# Nanobody replacements against an Lrp/AsnC family regulator

The target is an Lrp/AsnC family transcriptional regulator, or possibly one domain of it.

Target sequence: MADEITEFEAKLLKWLVKSDFHIQPWSTKDAAKAFKVSEDEVYDAVAALTKKAPEQIQIFYKDGNVHIAADK

Starting nanobody, numbered sequentially rather than by an antibody scheme: EVQLVESGGGLVQPGRSLTLSCAASGFDFKMSAMGWYRQAPGKQRELVAAIFIAMEKYADSVKGRFTISRDNAKNSIYLQMNSLRPEDTALYYCAKDTYYYPGKITPDTADYWGQGTQVTVSS

The two are predicted to dock like this:
């Protein structure tokens, strides 16, 4: 069984595909502002995507920064 | 300043359990990659388990016996060690900024280390 990606999670994933956060440091604050949601909601959505869509999102940590790469 | 304080080590018999704790401060805990490493006498330090957001990784030698967890409200990570064996005897370190790449084995280094807590498994 696959849990369905929520509407917000899908929007976030689509936005990540077009973003360069694999190069630039990820900012939970900037994402929260862009979608007009809380930082906790962004954190929860990212965490959920690592479980629900592990083949489409890759999160890595380098030099104290979070980076996210997303595939279509 | 980054502080990592391990606790929960001790001398235990084979087959028993221990829980290690690491209290963290001085950084954005929720968005940091954290891990447990161990170093046995005469051996290189090795990764035991790592946690980053919701992602967990384990060394093959501990998979199924050890569980890493985090409590973001307490800025703490834990290592539940079940079915302990003599070969688990080591100095266990809490670490911050474990190096993590997609589809790759987690590197054996981190940027910040605790002092370590000794776990000894012996009859």
């Amino acid at each position: 069984m696959a849990d369905e990606i929520t509407e917000f999670e899908a929007k976030l994933l689509k936005w990540l595909v077009k973003s360069d956060f694999h190069i630039q440091p990820w900012s939970t604050k900037d994402a929260a502002k862009a979608f007009k949601v809380s930082e906790d909601e962004v954190y929860d959505a990212v965490a959920a995507l690592t479980k629900k869509a592990p083949e489409q999102i890759q999160i890595f940590y380098k030099d104290g920064n979070v980076h996210i790469a997303a595939d279509k | 300043e980054v502080q990592l304080v391990e606790s929960g080590g001790g001398l235990v018999q084979p087959g028993r359990s221990l829980t290690l704790s690491c209290a963290a401060s001085g950084f954005d805990f929720k968005m940091s990659a954290m891990g447990w490493y161990r170093q046995a006498p005469g051996k290189q330090r090795e990764l035991v388990a790592a946690i980053f957001i919701a992602m967990e990784k384990y060394a093959d030698s501990v998979k199924g016996r050890f569980t890493i967890s985090r409590d973001n409200a307490k800025n703490s990570i834990y290592l539940q060690m079940n079915s302990l064996r003599p070969e688990d005897t080591a100095l266990y370190y809490c670490a911050k900024d474990t190096y993590y790449y997609p589809g790759k084995i987690t590197p054996d280094t981190a940027d910040y280390w605790g002092q370590g807590t000794q776990v000894t498994v012996s009859s």

Every structure and every effect on binding described here comes from computation, not from experiment.

## CDR1 and the target's helical surface

Round 1. Binder lysine 30, in CDR1, has no assignable contacts because the starting design cannot be placed reliably on the target. How does lysine 30 to arginine rate as a modification to binding?

Prediction: Beneficial, most likely. Arg30 lies against target Asp40 and Tyr43 and forms a salt bridge with the aspartate. Lysine is also positive, so the advantage may come from arginine's longer reach and flat, hydrogen-bonding tip. This variant becomes the current lead.

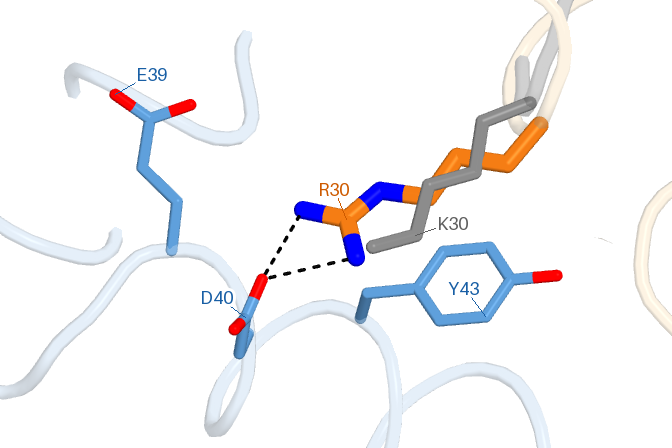
Lysine 30 to arginine beside target Glu39, Asp40 and Tyr43, with the old side chain gray, the new one orange and target residues blue. Only one of the repeated predictions is pictured each time, with dashes for its possible hydrogen bonds; a bond that most other predictions lack is treated as absent in the text.

## The loops around target Tyr61

Round 2. Binder Tyr99, in CDR3, rests against target Lys62. Does tyrosine 99 to aspartate raise, lower or preserve binding?

Prediction: It roughly preserves it. Asp99 gives up the Lys62 contact and puts its negative charge near target Asp63, while binder Asp97 lets go of target Tyr61. Binder Thr98, however, gains backbone hydrogen bonds with target Asp63 and Gly64, which may offset those costs. The current lead keeps Tyr99.

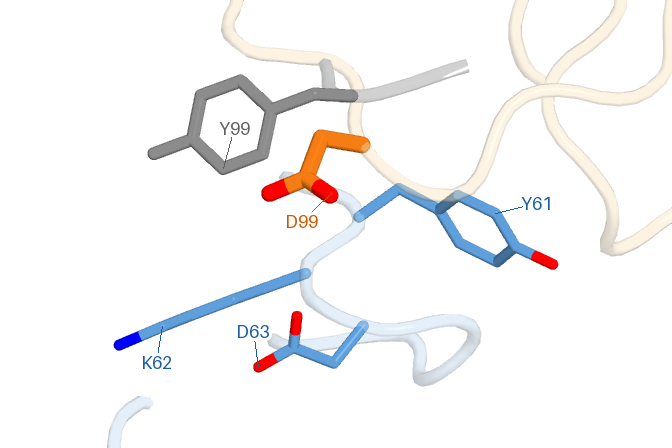
Tyrosine 99 to aspartate, with target Tyr61, Lys62 and Asp63.

Round 3. Binder Tyr100 shares a backbone-to-backbone hydrogen bond with target Tyr61. What is the net effect on binding of tyrosine 100 to proline?

Prediction: A large net loss. The binder no longer settles into a dependable position. Proline lacks an amide hydrogen and restricts the backbone, so it probably disrupts the pairing with the target strand. Tyr100 stays.

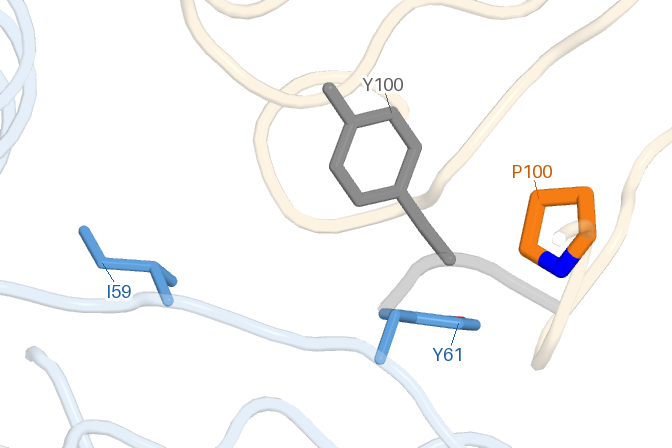
Tyrosine 100 to proline, overlaid on the earlier design's pose, with target Ile59 and Tyr61.

Round 4. Binder Ala33, in CDR1, touches target Tyr61. Which bin does alanine 33 to proline belong in: stronger binder, weaker binder or no change?

Prediction: A much stronger binder. Pro33 still touches Tyr61. Binder Ala54 gains contact with target Ala47, while binder Asp97 loses its hydrogen bond and packing with Tyr61. This exchange hardly explains so large a gain, but proline may stiffen CDR1 in a shape that fits. Pro33 joins Arg30 in the current lead.

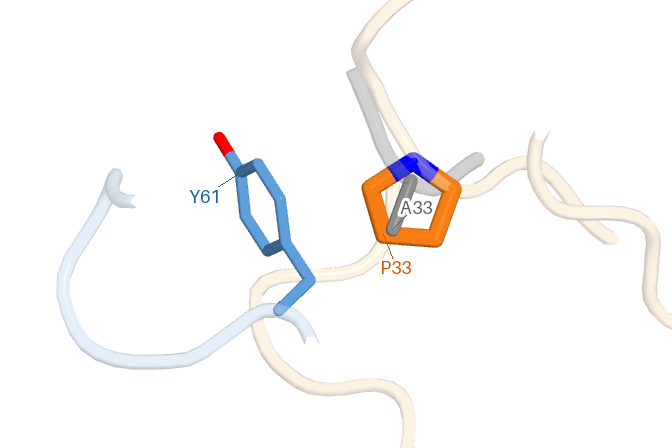
Alanine 33 to proline, with target Tyr61.

## CDR3 and the target strand

Round 5. In the current lead, binder Tyr100 still bonds to the backbone of target Tyr61. How does tyrosine 100 to asparagine change affinity?

Prediction: It probably lowers it. Asn100 loses the backbone bond and only grazes target Tyr61 and Lys62. Binder Asp97 regains its hold on Tyr61, but binder Ala54, Tyr99 and Pro102 part from target Ala47, Lys62 and Gln58, respectively. A small polar side chain seems to support the loop less well, and it is not kept.

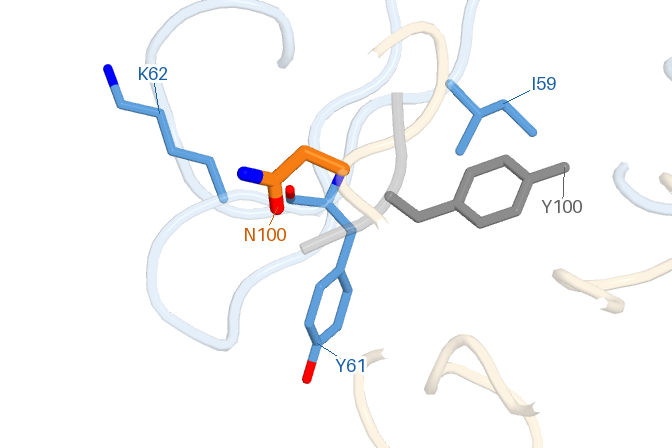
Tyrosine 100 to asparagine, with target Ile59, Tyr61 and Lys62.

Round 6. Binder Tyr100, paired with target Tyr61, is again the starting point. What is the likely effect of tyrosine 100 to phenylalanine?

Prediction: Likely no real change. Phe100 keeps the backbone bond, and the other contacts hold. The two residues differ only by a hydroxyl, which therefore appears dispensable. The current lead retains tyrosine.

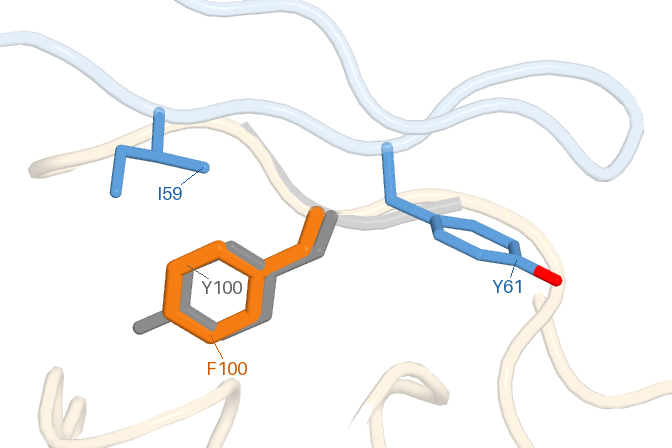
Tyrosine 100 to phenylalanine, with target Ile59 and Tyr61.

Round 7. Binder Tyr100 meets target Tyr61 through the same backbone bond. How does tyrosine 100 to leucine rate as a modification to binding?

Prediction: Very harmful, most likely. Leu100 keeps the bond and even adds packing against Tyr61, but binder Met55 loses target Ile59 and binder Tyr101 loses target Phe60. The replacements here suggest that an aromatic ring helps position the surrounding binder residues, although the contacts do not explain why leucine fares worse than asparagine. Tyr100 stays.

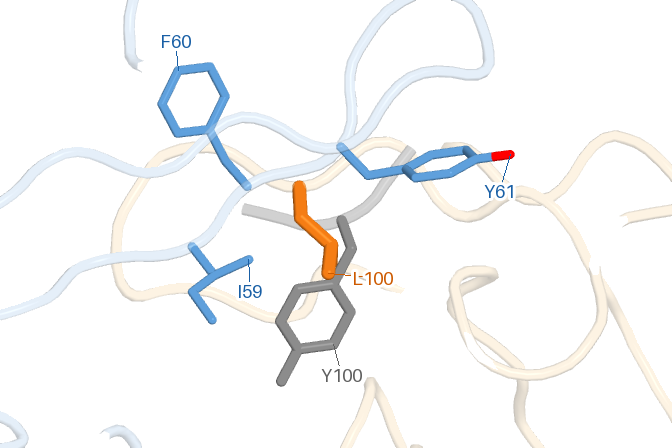
Tyrosine 100 to leucine, with target Ile59, Phe60 and Tyr61.

Round 8. Binder Ile105, further along CDR3, makes no lasting contact with the target. Does isoleucine 105 to valine raise, lower or preserve binding?

Prediction: It preserves it, more or less. Val105 makes no lasting contact either, and trimming one carbon away from the interface presumably matters little. The current lead keeps Ile105.

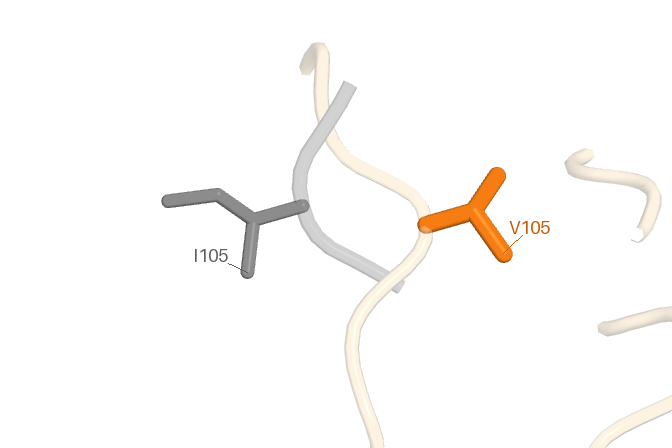
Isoleucine 105 to valine, with the old binder overlaid on the new pose and no target residue near enough to draw.

## CDR1 and CDR2 around target Tyr43

Round 9. Binder Ile53, in CDR2, sits among target Tyr43, Ala47 and Ile59. What is the net effect on binding of isoleucine 53 to leucine?

Prediction: A net loss. Leu53 reaches the same partners, but binder Phe52 loses target Phe60 and binder Met55 loses target Ile59. Moving the side chain's branch point probably nudges these neighbors off the strand. Ile53 is retained.

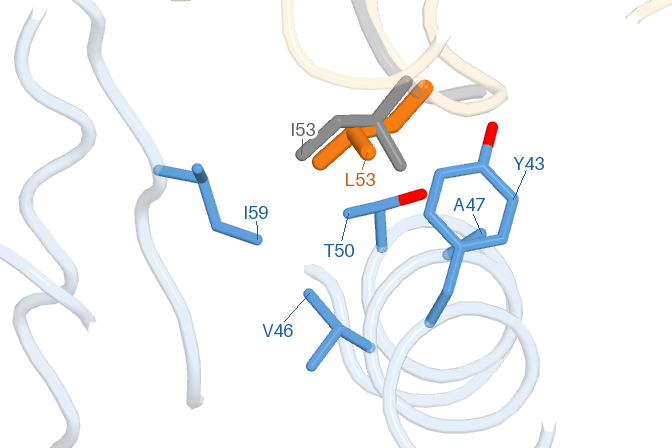
Isoleucine 53 to leucine, with target Tyr43, Val46, Ala47, Thr50 and Ile59.

Round 10. Binder Arg30 forms a salt bridge with target Asp40 and leans on target Tyr43. Does arginine 30 to histidine sort as a stronger binder, a weaker binder or no change?

Prediction: A much weaker binder. His30 still touches Tyr43 and adds a backbone hydrogen bond to it, but the salt bridge disappears and binder Pro102 loses target Gln58. Histidine is shorter and mostly uncharged at neutral pH. Since lysine also trails arginine, this site seems to favor arginine's combination of charge, reach and shape. Arg30 stays.

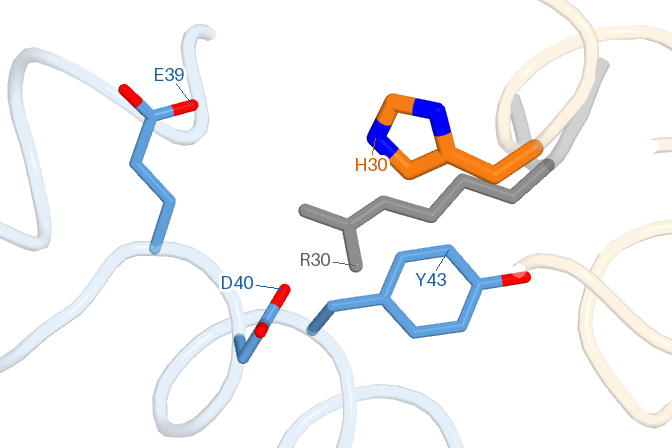
Arginine 30 to histidine, with target Glu39, Asp40 and Tyr43.

Round 11. Binder Met31, in CDR1, contacts target Tyr43 and Val66. How does methionine 31 to tryptophan change affinity?

Prediction: It probably raises it. Trp31 keeps those partners and also reaches target Trp26, Thr28 and Val46. Binder Tyr99 gains packing and a hydrogen bond with target Asp63, though binder Ala54 loses target Ala47. The broad indole appears to fill a mostly hydrophobic patch that methionine only partly covers. Trp31 joins Arg30 and Pro33 in the current lead.

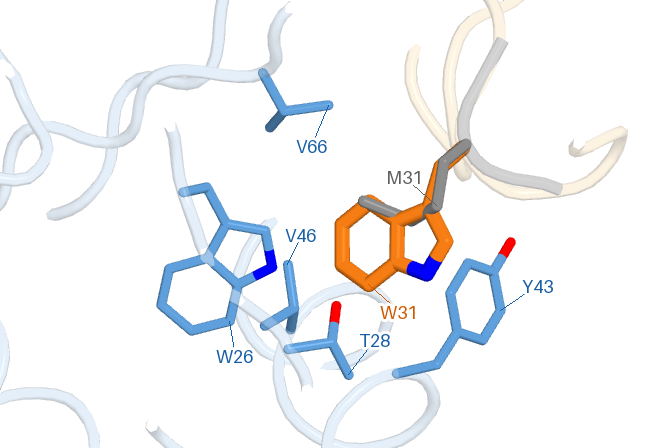
Methionine 31 to tryptophan, with target Trp26, Thr28, Tyr43, Val46 and Val66.

Round 12. Binder Trp31 now spans target Trp26, Thr28, Tyr43, Val46 and Val66. What is the likely effect of tryptophan 31 to tyrosine?

Prediction: Likely a large loss in binding. Tyr31 hydrogen-bonds to Thr28 and keeps Tyr43 and Val66, but misses Trp26 and Val46. At target Asp63, binder Thr98 loses its backbone bond and binder Tyr99 its packing. The new polar bond apparently cannot make up for the lost hydrophobic coverage, and Trp31 stays.

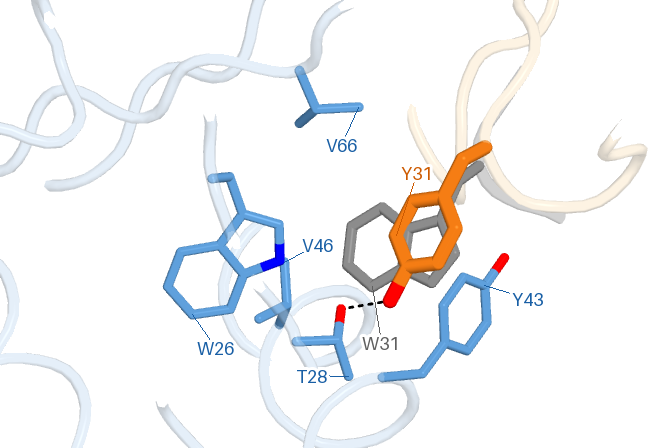
Tryptophan 31 to tyrosine, with target Trp26, Thr28, Tyr43, Val46 and Val66.

## The target's strands and the Asp63 loop

Round 13. Binder Lys96, at the base of CDR3, only brushes target Tyr61. How does lysine 96 to valine rate as a modification to binding?

Prediction: Very harmful, most likely. Val96 has no persistent target contact, and binder Thr98 and Tyr99 lose their hold on target Asp63. Lysine's own faint contact cannot account for the drop, so it may instead help shape CDR3 in a way that short, branched valine does not. Lys96 is retained.

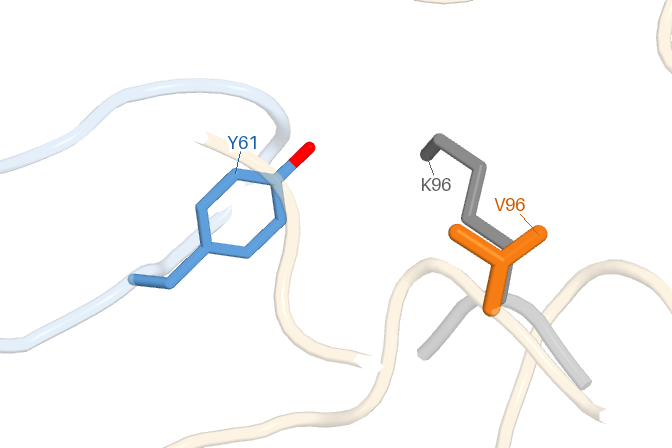
Lysine 96 to valine, with target Tyr61.

Round 14. Binder Phe52, in CDR2, lies across target Ile59, Phe60, Tyr61 and Val66. Does phenylalanine 52 to methionine raise, lower or preserve binding?

Prediction: It lowers it. Met52 touches the same residues, but binder Tyr99 loses its hydrogen bond and packing with target Asp63. A flexible chain probably seats less firmly on the strands than a flat ring does. The current lead keeps Phe52.

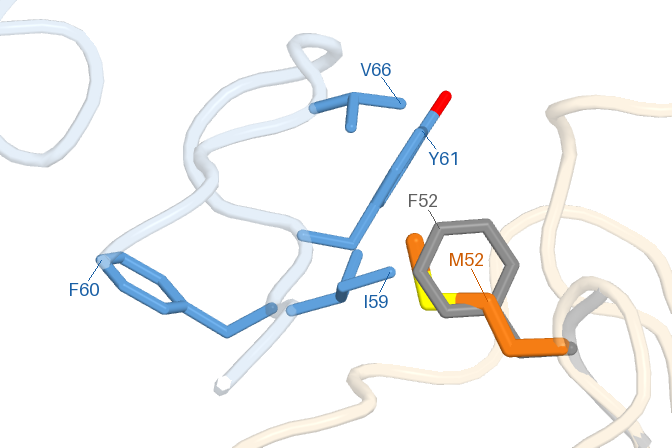
Phenylalanine 52 to methionine, with target Ile59, Phe60, Tyr61 and Val66.

Round 15. Binder Phe52 again starts against target Ile59, Phe60, Tyr61 and Val66. What is the net effect on binding of phenylalanine 52 to valine?

Prediction: A large net loss. Val52 reaches only Ile59. Binder Thr98 and Tyr99 lose their hydrogen bonds with target Asp63, and Tyr99 also leaves target Lys62. Hydrophobicity alone seems insufficient: methionine offers reach without the ring, while valine offers neither and fares worse. Phe52 stays.

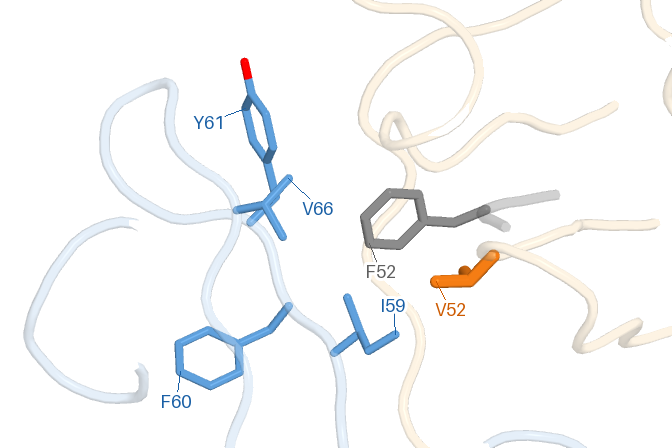
Phenylalanine 52 to valine, with target Ile59, Phe60, Tyr61 and Val66.

## The patch beside target Trp26

Round 16. Binder Trp31 covers target Trp26, Thr28, Tyr43, Val46 and Val66. Which bin fits tryptophan 31 to phenylalanine: stronger binder, weaker binder or no change?

Prediction: A much weaker binder. Phe31 touches Thr28, Tyr43 and Val66 but, like tyrosine and methionine, falls short of Trp26 and Val46. Binder Tyr99 also loses its contacts with target Asp63. A single ring appears too small to span the patch, and Trp31 is kept.

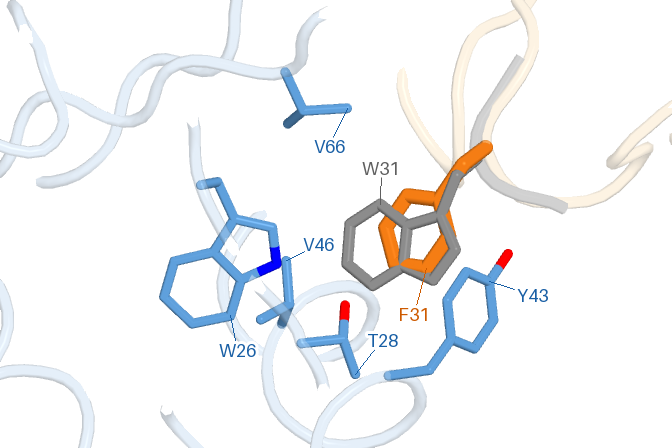
Tryptophan 31 to phenylalanine, with target Trp26, Thr28, Tyr43, Val46 and Val66.

## The whole interface

The best design overall combines lysine 30 to arginine, methionine 31 to tryptophan and alanine 33 to proline, all in CDR1. It is predicted to bind far better than the starting nanobody, with moderate confidence in the modelled interface.

Final sequence: EVQLVESGGGLVQPGRSLTLSCAASGFDFRWSPMGWYRQAPGKQRELVAAIFIAMEKYADSVKGRFTISRDNAKNSIYLQMNSLRPEDTALYYCAKDTYYYPGKITPDTADYWGQGTQVTVSS

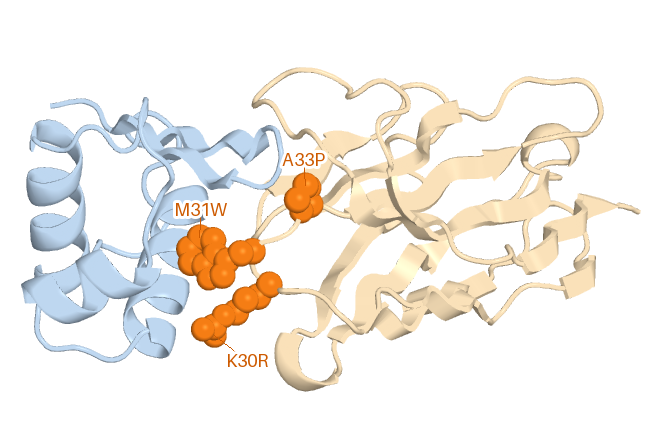
The final complex, with the target pale blue, the binder pale orange and the side chains that differ from the start as orange spheres.

In CDR1, the predictions favor arginine at position 30 to pair with target Asp40, tryptophan at 31 to reach target Trp26 and Val46, and proline at 33 against target Tyr61. In CDR2, they favor phenylalanine at 52 across the target strands and isoleucine at 53 between helix and strand. Binder Ala54, Met55 and framework Asn72 add modelled contacts, but no round tests them.

In CDR3, the favored arrangement has backbone bonds from binder Thr98 to target Asp63 and from binder position 100 to target Tyr61, with binder Tyr101 and Pro102 lying along the strand. Tyrosine or phenylalanine serves at 100, and Lys96 is worth keeping despite its slight contact. Aspartate at 99 and valine at 105 are tolerated without benefit.

The predictions argue against lysine or histidine at 30, smaller side chains at 31 or 52, leucine at 53, valine at 96, and proline, asparagine or leucine at 100. They also favor checking the rest of the interface after each replacement, since a side chain can keep all its own contacts while other binder residues lose theirs.